# Reshaping a minibinder against FlhA

The target was FlhA from Paracoccus alkanivorans, a component of the bacterial flagellar export apparatus. The sequence used may represent a single domain.

Target sequence: MEALQLHPAWEAEFVKSDGETGRGGGGAITPALSGKLTEAVRKALAENLSSRVVILAPDHRRRMIRAVLASNGIATPVIGLEEVDTSADLHLAGTVQAA

Starting binder, a helical design of 89 residues: SRPGETLEERIERIKLEAKLIQAAVEIVIDPSDREEKIKKLAEIIKKMSKEDVRRIVKDTEKVLDSLTPEEREAMEEGLKIILEVLEAL

The site on FlhA included a helical stretch from Pro8 to Lys16, Lys36 in another helix, and the loop residue Pro58. It also took in the segment from Leu81 to Leu92, which runs from helix through loop to strand, and the terminal Ala98 and Ala99.

Every structure and every effect on binding described here was computed, not measured. Each trial applied one or more swaps to the parent sequence, meaning the best design up to that point.

## Trial 1: Gln22, Thr68 and Glu71

Consider asparagine in place of Gln22, glycine in place of Thr68 and tyrosine in place of Glu71. Relative to the parent sequence, predicted affinity was lowered.

Gln22, in the binder's first helix, had touched target Val15 and hydrogen-bonded to His60. Glu71 in the fourth helix had rested against target Lys16, which the loop residue Thr68 only grazed. A shorter amide might not reach His60, but the variant could not be placed reliably, and no swap could be singled out.

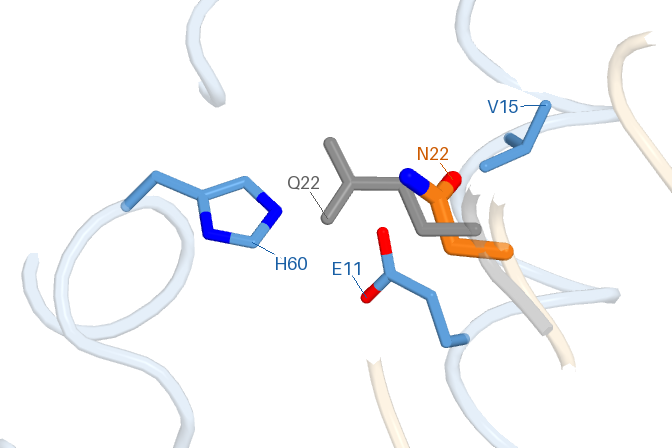
Asparagine (orange) in place of binder Gln22 (gray), with target Glu11, Val15 and His60 (blue). Dashes in these pictures mark polar contacts in a single prediction; the text follows the consensus of the predictions, so the two can differ.

## Trial 2: Ala18 and Ile29

Methionine in place of Ala18 and leucine in place of Ile29 on the binder: predicted binding went down against the parent sequence.

Both positions lay in the first helix. Ala18 had brushed target Pro8, Glu11 and Pro58, while Ile29 had met Val15 and Lys16. Methionine may have been too long for the space, although the variant's placement was too uncertain to tell.

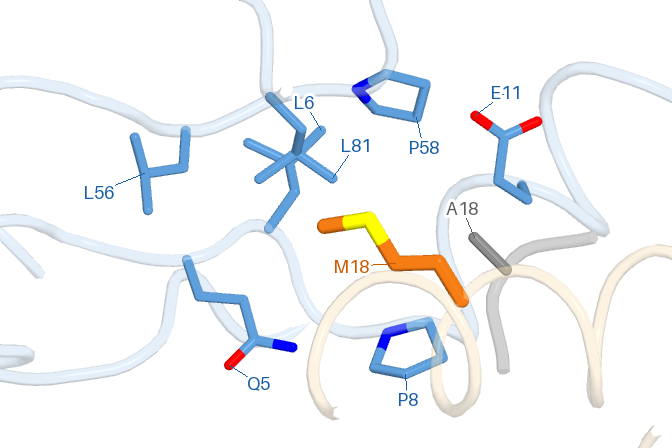
Methionine in place of binder Ala18, with target residues including Pro8, Glu11 and Pro58.

## Trial 3: Ser66

The variant with leucine in place of Ser66 was dropped, as it was predicted to bind far worse.

From the binder's third helix, Ser66 had hydrogen-bonded to target Lys36. Leucine has no hydroxyl and would put a bulky hydrocarbon beside a charged group. That plausibly explains the loss, though no dependable complex emerged.

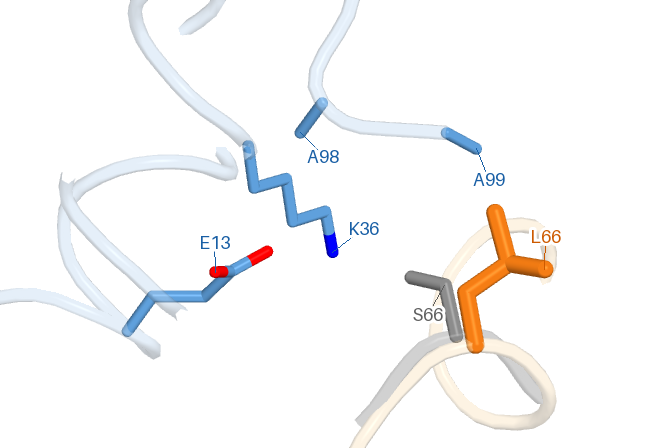
Leucine in place of binder Ser66, overlaid on the parent's pose, with target Glu13, Lys36, Ala98 and Ala99.

## Trial 4: Lys62 and Met75

With glutamate in place of Lys62 and alanine in place of Met75, the modelled interaction was undermined.

Binder Lys62 had scarcely reached target Ala99, whereas Met75 in the fourth helix had covered target Ala12. Trimming methionine probably sacrificed nonpolar contact, but the charge reversal could also have mattered, and the new arrangement remained unresolved.

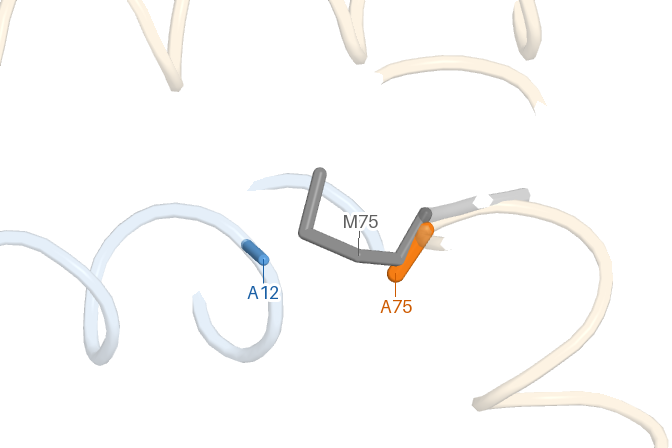
Alanine in place of binder Met75, with target Ala12.

## Trial 5: Ile14, Ser66 and Met75

Consider tyrosine in place of Ile14, aspartate in place of Ser66 and phenylalanine in place of Met75. Computed affinity fell below that of the parent sequence.

Ile14 in the first helix had nestled against target Gln5 and Leu81. Two rigid rings may have fitted poorly where aliphatic chains had served. Aspartate could in principle pair with target Lys36, but there was no trustworthy structure to show whether it did.

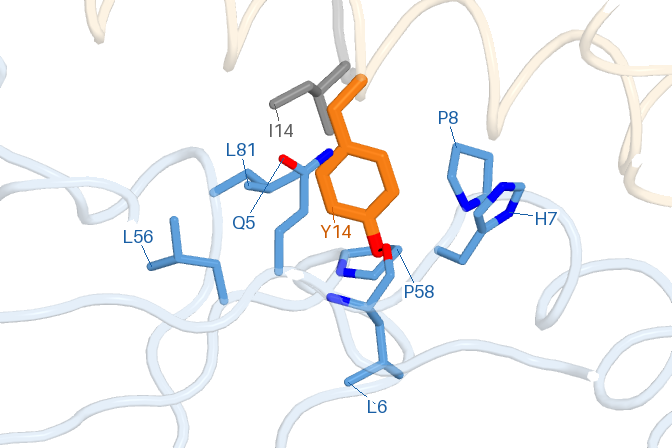
Tyrosine in place of binder Ile14, with target residues including Gln5, Pro58 and Leu81.

## Trial 6: Thr60

Valine in place of Thr60 on the binder: predicted binding was about flat, and the parent sequence stayed.

Both residues at this third-helix position touched target Ala9. Valine keeps threonine's branched shape without its hydroxyl, suggesting that shape mattered more here. Elsewhere, binder Ile21 and Ile56 gained contact with target Pro8, while Ile21 left Ala12.

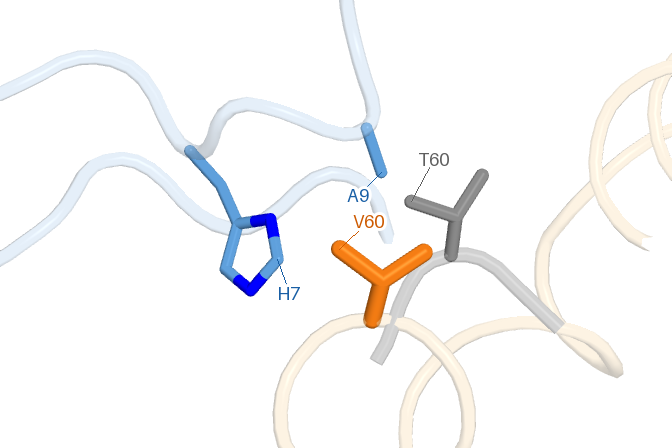
Valine in place of binder Thr60, with target His7 and Ala9.

## Trial 7: Glu17

The variant with lysine in place of Glu17 was discarded, with much weaker binding predicted.

Glu17 in the first helix had leaned on target Pro8 without forming a salt bridge to the target. The variant had no well-defined placement. Positive charge may be unwelcome here, but the contacts did not explain so large a loss.

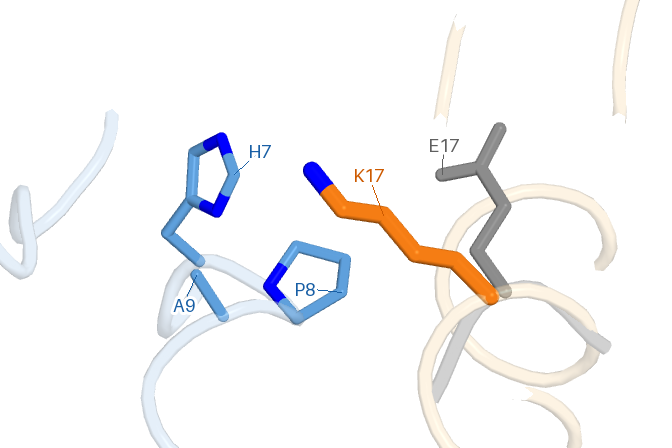
Lysine in place of binder Glu17, overlaid on the parent's pose, with target His7, Pro8 and Ala9.

## Trial 8: Glu8 and Met75

With asparagine in place of Glu8 and tyrosine in place of Met75, the predicted interaction was severely undermined.

Binder Glu8, early in the first helix, had touched target Thr86, and Met75 had touched Ala12. The new contacts could not be established. Methionine's flexibility may suit Ala12 better than a ring does, although every swap at Met75 came with other changes.

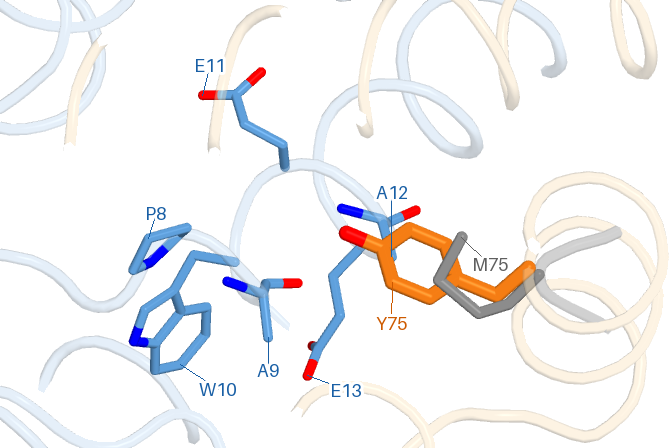
Tyrosine in place of binder Met75, overlaid on the parent's pose, with target Pro8 through Glu13.

## Trial 9: Arg10

Consider phenylalanine in place of Arg10. Relative to the parent sequence, predicted affinity was sharply lowered.

Arg10 in the first helix had lain against target Leu92. A leucine neighbour might seem to invite a hydrophobic ring, yet no convincing complex resulted. Arginine's reach, flexibility or polar tip presumably supplied something phenylalanine could not.

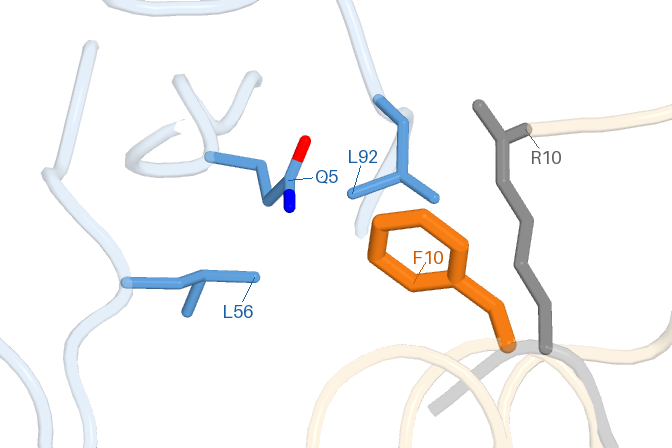
Phenylalanine in place of binder Arg10, with target Gln5, Leu56 and Leu92.

## Trial 10: Lys15, Ala18 and Ser66

Isoleucine in place of Lys15, arginine in place of Ala18 and tyrosine in place of Ser66 on the binder: computed binding went far down.

Lys15 in the first helix had contacted target Leu81 and formed a salt bridge with Glu82, which isoleucine cannot make. The other swaps put large side chains where small ones had been. Lost charge pairing and crowding were both possible causes, and the uncertain structure could not separate them.

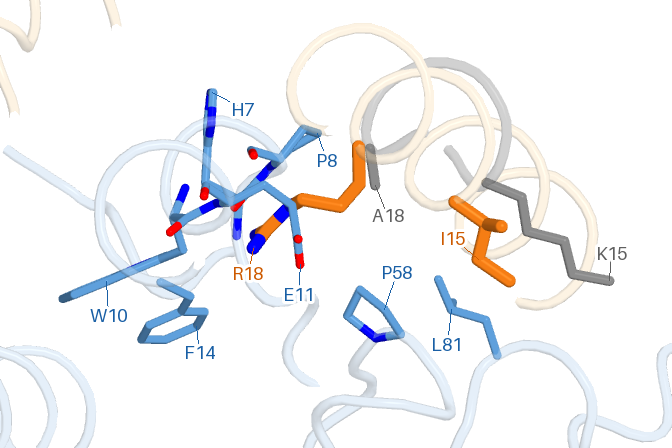
Arginine in place of binder Ala18 and isoleucine in place of Lys15, overlaid on the parent's pose, with target residues including Pro8, Glu11, Pro58 and Leu81.

## Trial 11: Leu7

The variant with asparagine in place of Leu7 was a keeper: it was predicted to bind better and became the parent sequence.

Near the start of the first helix, Leu7 had rested on target Thr86 and Leu92. Asparagine instead hydrogen-bonded to the backbone of target Ala88 and Leu90 and touched Asp89. An amide can both donate and accept hydrogen bonds, which likely suited the accessible backbone where loop meets strand.

Binder Arg10 also gained a hydrogen bond to the target's Leu90 backbone, and Ile11 reached Thr86 and Leu90. Binder Glu17, Ile21 and Ile29 lost contact with target Pro8, Ala12 and Lys16, respectively.

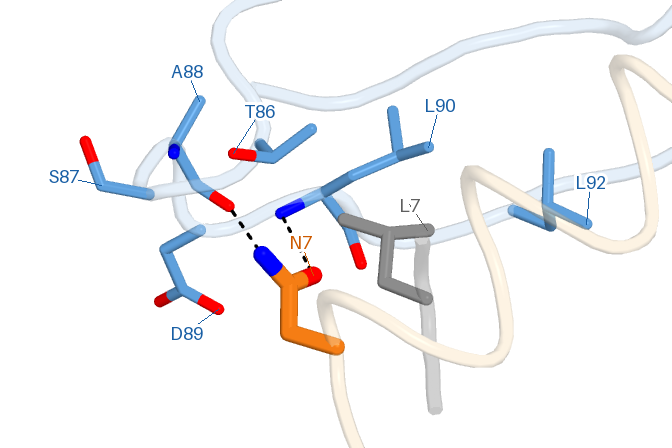
Asparagine in place of binder Leu7, with target residues including Thr86, Ala88, Asp89 and Leu90.

## Trial 12: Thr60

With asparagine in place of Thr60, the modelled interaction was greatly weakened, and the binder's position became uncertain.

Threonine and valine had both sat against target Ala9 in earlier designs. Asparagine lacks their branching next to the backbone and is more polar, so it may have matched that methyl group poorly.

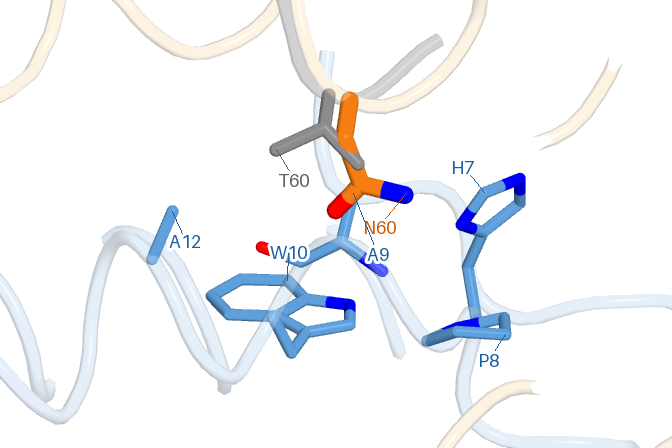
Asparagine in place of binder Thr60, overlaid on the parent's pose, with target residues including His7, Ala9 and Ala12.

## Trial 13: Asn7 and Ile11

Consider tryptophan in place of Asn7 and proline in place of Ile11. Expected affinity fell far below that of the parent sequence.

Tryptophan removed the amide that had bonded to the target backbone. Ile11 had contacted target Val84, Thr86 and Leu90, and proline could have shrunk that contact or distorted the first helix. With no reliable complex to inspect, either swap might have been responsible.

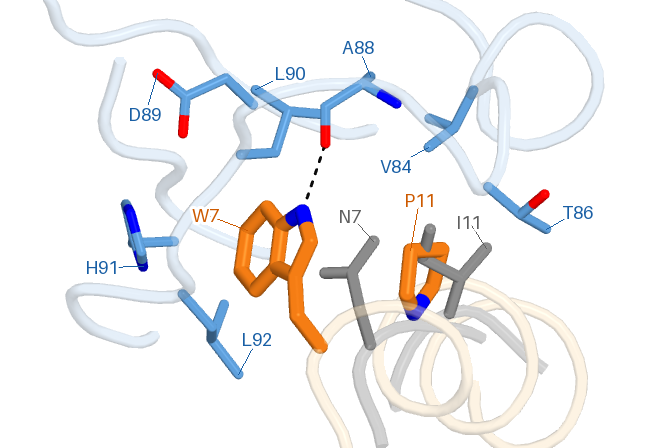
Tryptophan in place of binder Asn7 and proline in place of Ile11, with target residues including Val84, Thr86, Ala88 and Leu90.

## Trial 14: Ala18 and Ile29

Proline in place of Ala18 and valine in place of Ile29 on the binder: predicted binding went far up, and both swaps entered the parent sequence.

Ala18 had only skimmed target Pro8 and Leu81, whereas proline settled against Glu11 and Pro58. Proline often disrupts helices, but here its compact ring may have filled a shallow space. Position 29 made no lasting target contact before or after, which points toward proline without isolating its effect.

Binder Lys15 gained a hydrogen bond to the backbone of target Val84. Binder Ile11 reached target Ala88, and Glu17 regained target Pro8 as Ile21 lost it.

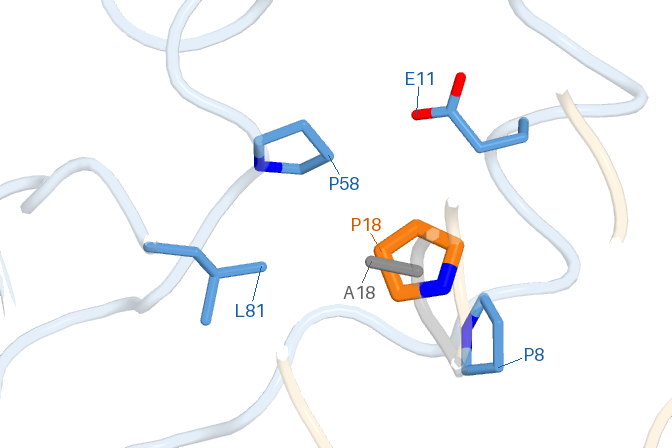
Proline in place of binder Ala18, with target Pro8, Glu11, Pro58 and Leu81.

## Trial 15: Gln22, Thr68 and Glu71

The variant with alanine in place of Gln22, glutamate in place of Thr68 and alanine in place of Glu71 was predicted to bind better and was kept as the parent sequence.

Ala22 gave up glutamine's hydrogen bond to target Glu11 but still touched it. Where Thr68 had lacked a steady partner, Glu68 formed a salt bridge with target Lys36 and used its backbone to hydrogen-bond to Glu13, despite their like charges. Ala71 kept contact with target Lys16 and added Glu13, perhaps because removing a carboxylate eased the approach.

Elsewhere, gains included binder Val25 meeting target Ala12, and losses included the bond from binder Asn7 to target Leu90. The credit belonged to the swaps as a group.

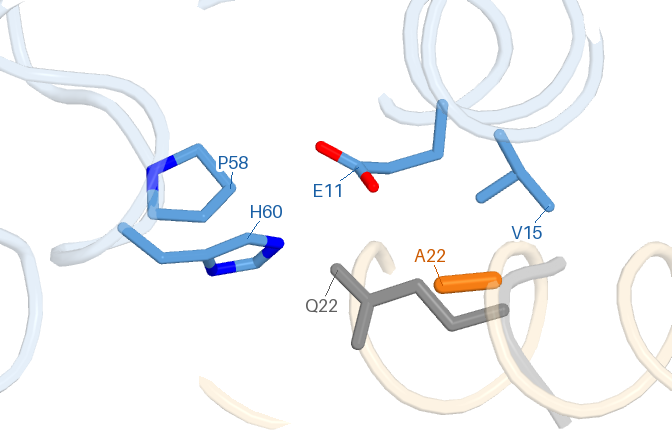
Alanine in place of binder Gln22, with target Glu11, Val15, Pro58 and His60.

## Trial 16: Glu17 and Asp30

With leucine in place of Glu17 and glutamine in place of Asp30, the computed interaction was essentially undisturbed. Neither swap was carried forward.

Leucine preserved the contact with target Pro8, suggesting that position 17 did not require a negative charge. In a binder loop, Gln30 grazed target Val15, Asp18 and Gly19, where aspartate had made no consistent contact. Binder Ile56 lost touch with target Pro8.

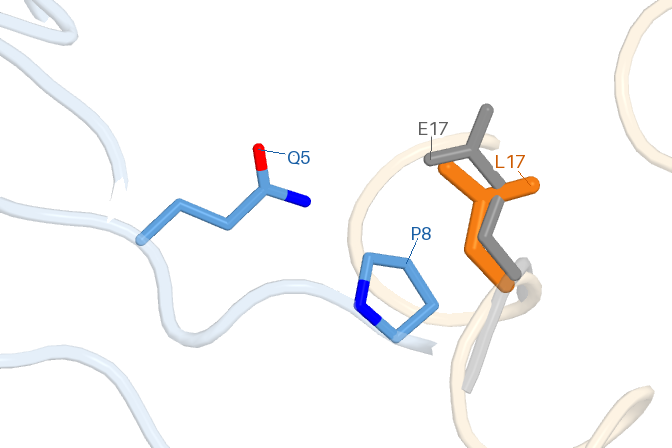
Leucine in place of binder Glu17, with target Gln5 and Pro8.

## Trial 17: Pro18, Ile21 and Ala22

Consider histidine in place of Pro18, tryptophan in place of Ile21 and histidine in place of Ala22. Predicted affinity was greatly lowered relative to the parent sequence.

His18 kept proline's contact with target Pro58, added Pro8 and Leu81, and bonded to the Leu6 backbone. His22 hydrogen-bonded to target Glu11 and reached Val15, while Trp21 kept Pro8 but lost Glu11. Farther along the helix, binder Arg10 lost its bond to target Leu90, Ile11 left Ala88, and Ile14 left Leu92. The larger rings may have shifted the helix, gaining contacts at the cost of more useful ones.

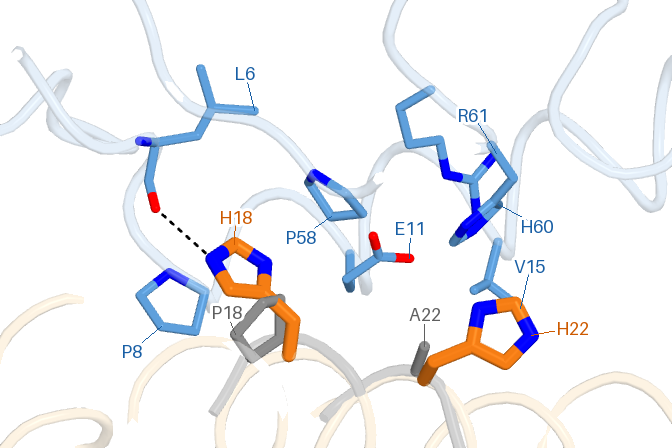
Histidines in place of binder Pro18 and Ala22, with target residues including Leu6, Glu11, Val15 and Pro58.

## What this target wants from a binder

The best design came from trial 15 and was predicted to bind far better than the start. It carried Asn7, Pro18, Ala22, Val29, Glu68 and Ala71.

Final sequence: SRPGETNEERIERIKLEPKLIAAAVEIVVDPSDREEKIKKLAEIIKKMSKEDVRRIVKDTEKVLDSLEPEAREAMEEGLKIILEVLEAL

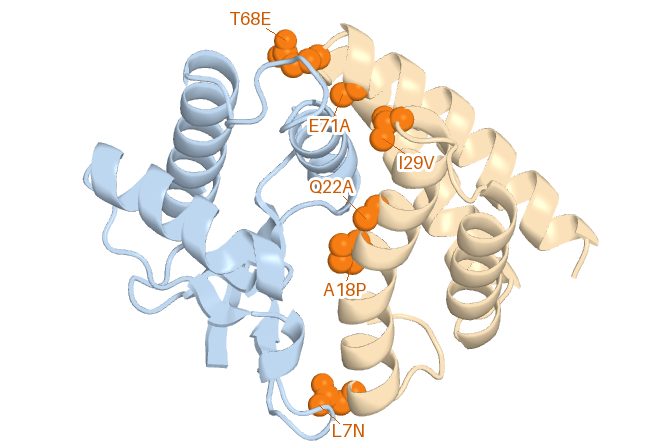
The final complex, with the target pale blue, the binder pale orange and side chains that differ from the start as orange spheres.

The predictions favored a first helix that combined backbone recognition with compact packing. Binder Asn7 and Arg10 offered polar groups to the target backbone at Ala88 and Leu90, while the aliphatic Ile11 and Ile14 covered the neighbouring loop and strand. Binder Lys15 and Lys19 put positive charge beside target Glu82, with Lys19 making the final salt bridge. Small residues at binder positions 18 and 22 suited target Pro58 and Glu11.

Beyond that helix, the favored binder had serine at 66, glutamate at 68 to pair with target Lys36, alanine at 71 and a flexible methionine at 75. Position 60 tolerated threonine or valine.

The clearest swaps to avoid, each tested alone, were phenylalanine at binder position 10, lysine at 17, asparagine at 60 and leucine at 66. The predictions also disfavored bulk at 18, proline at 11 and replacement of Met75, though only in combination with other swaps.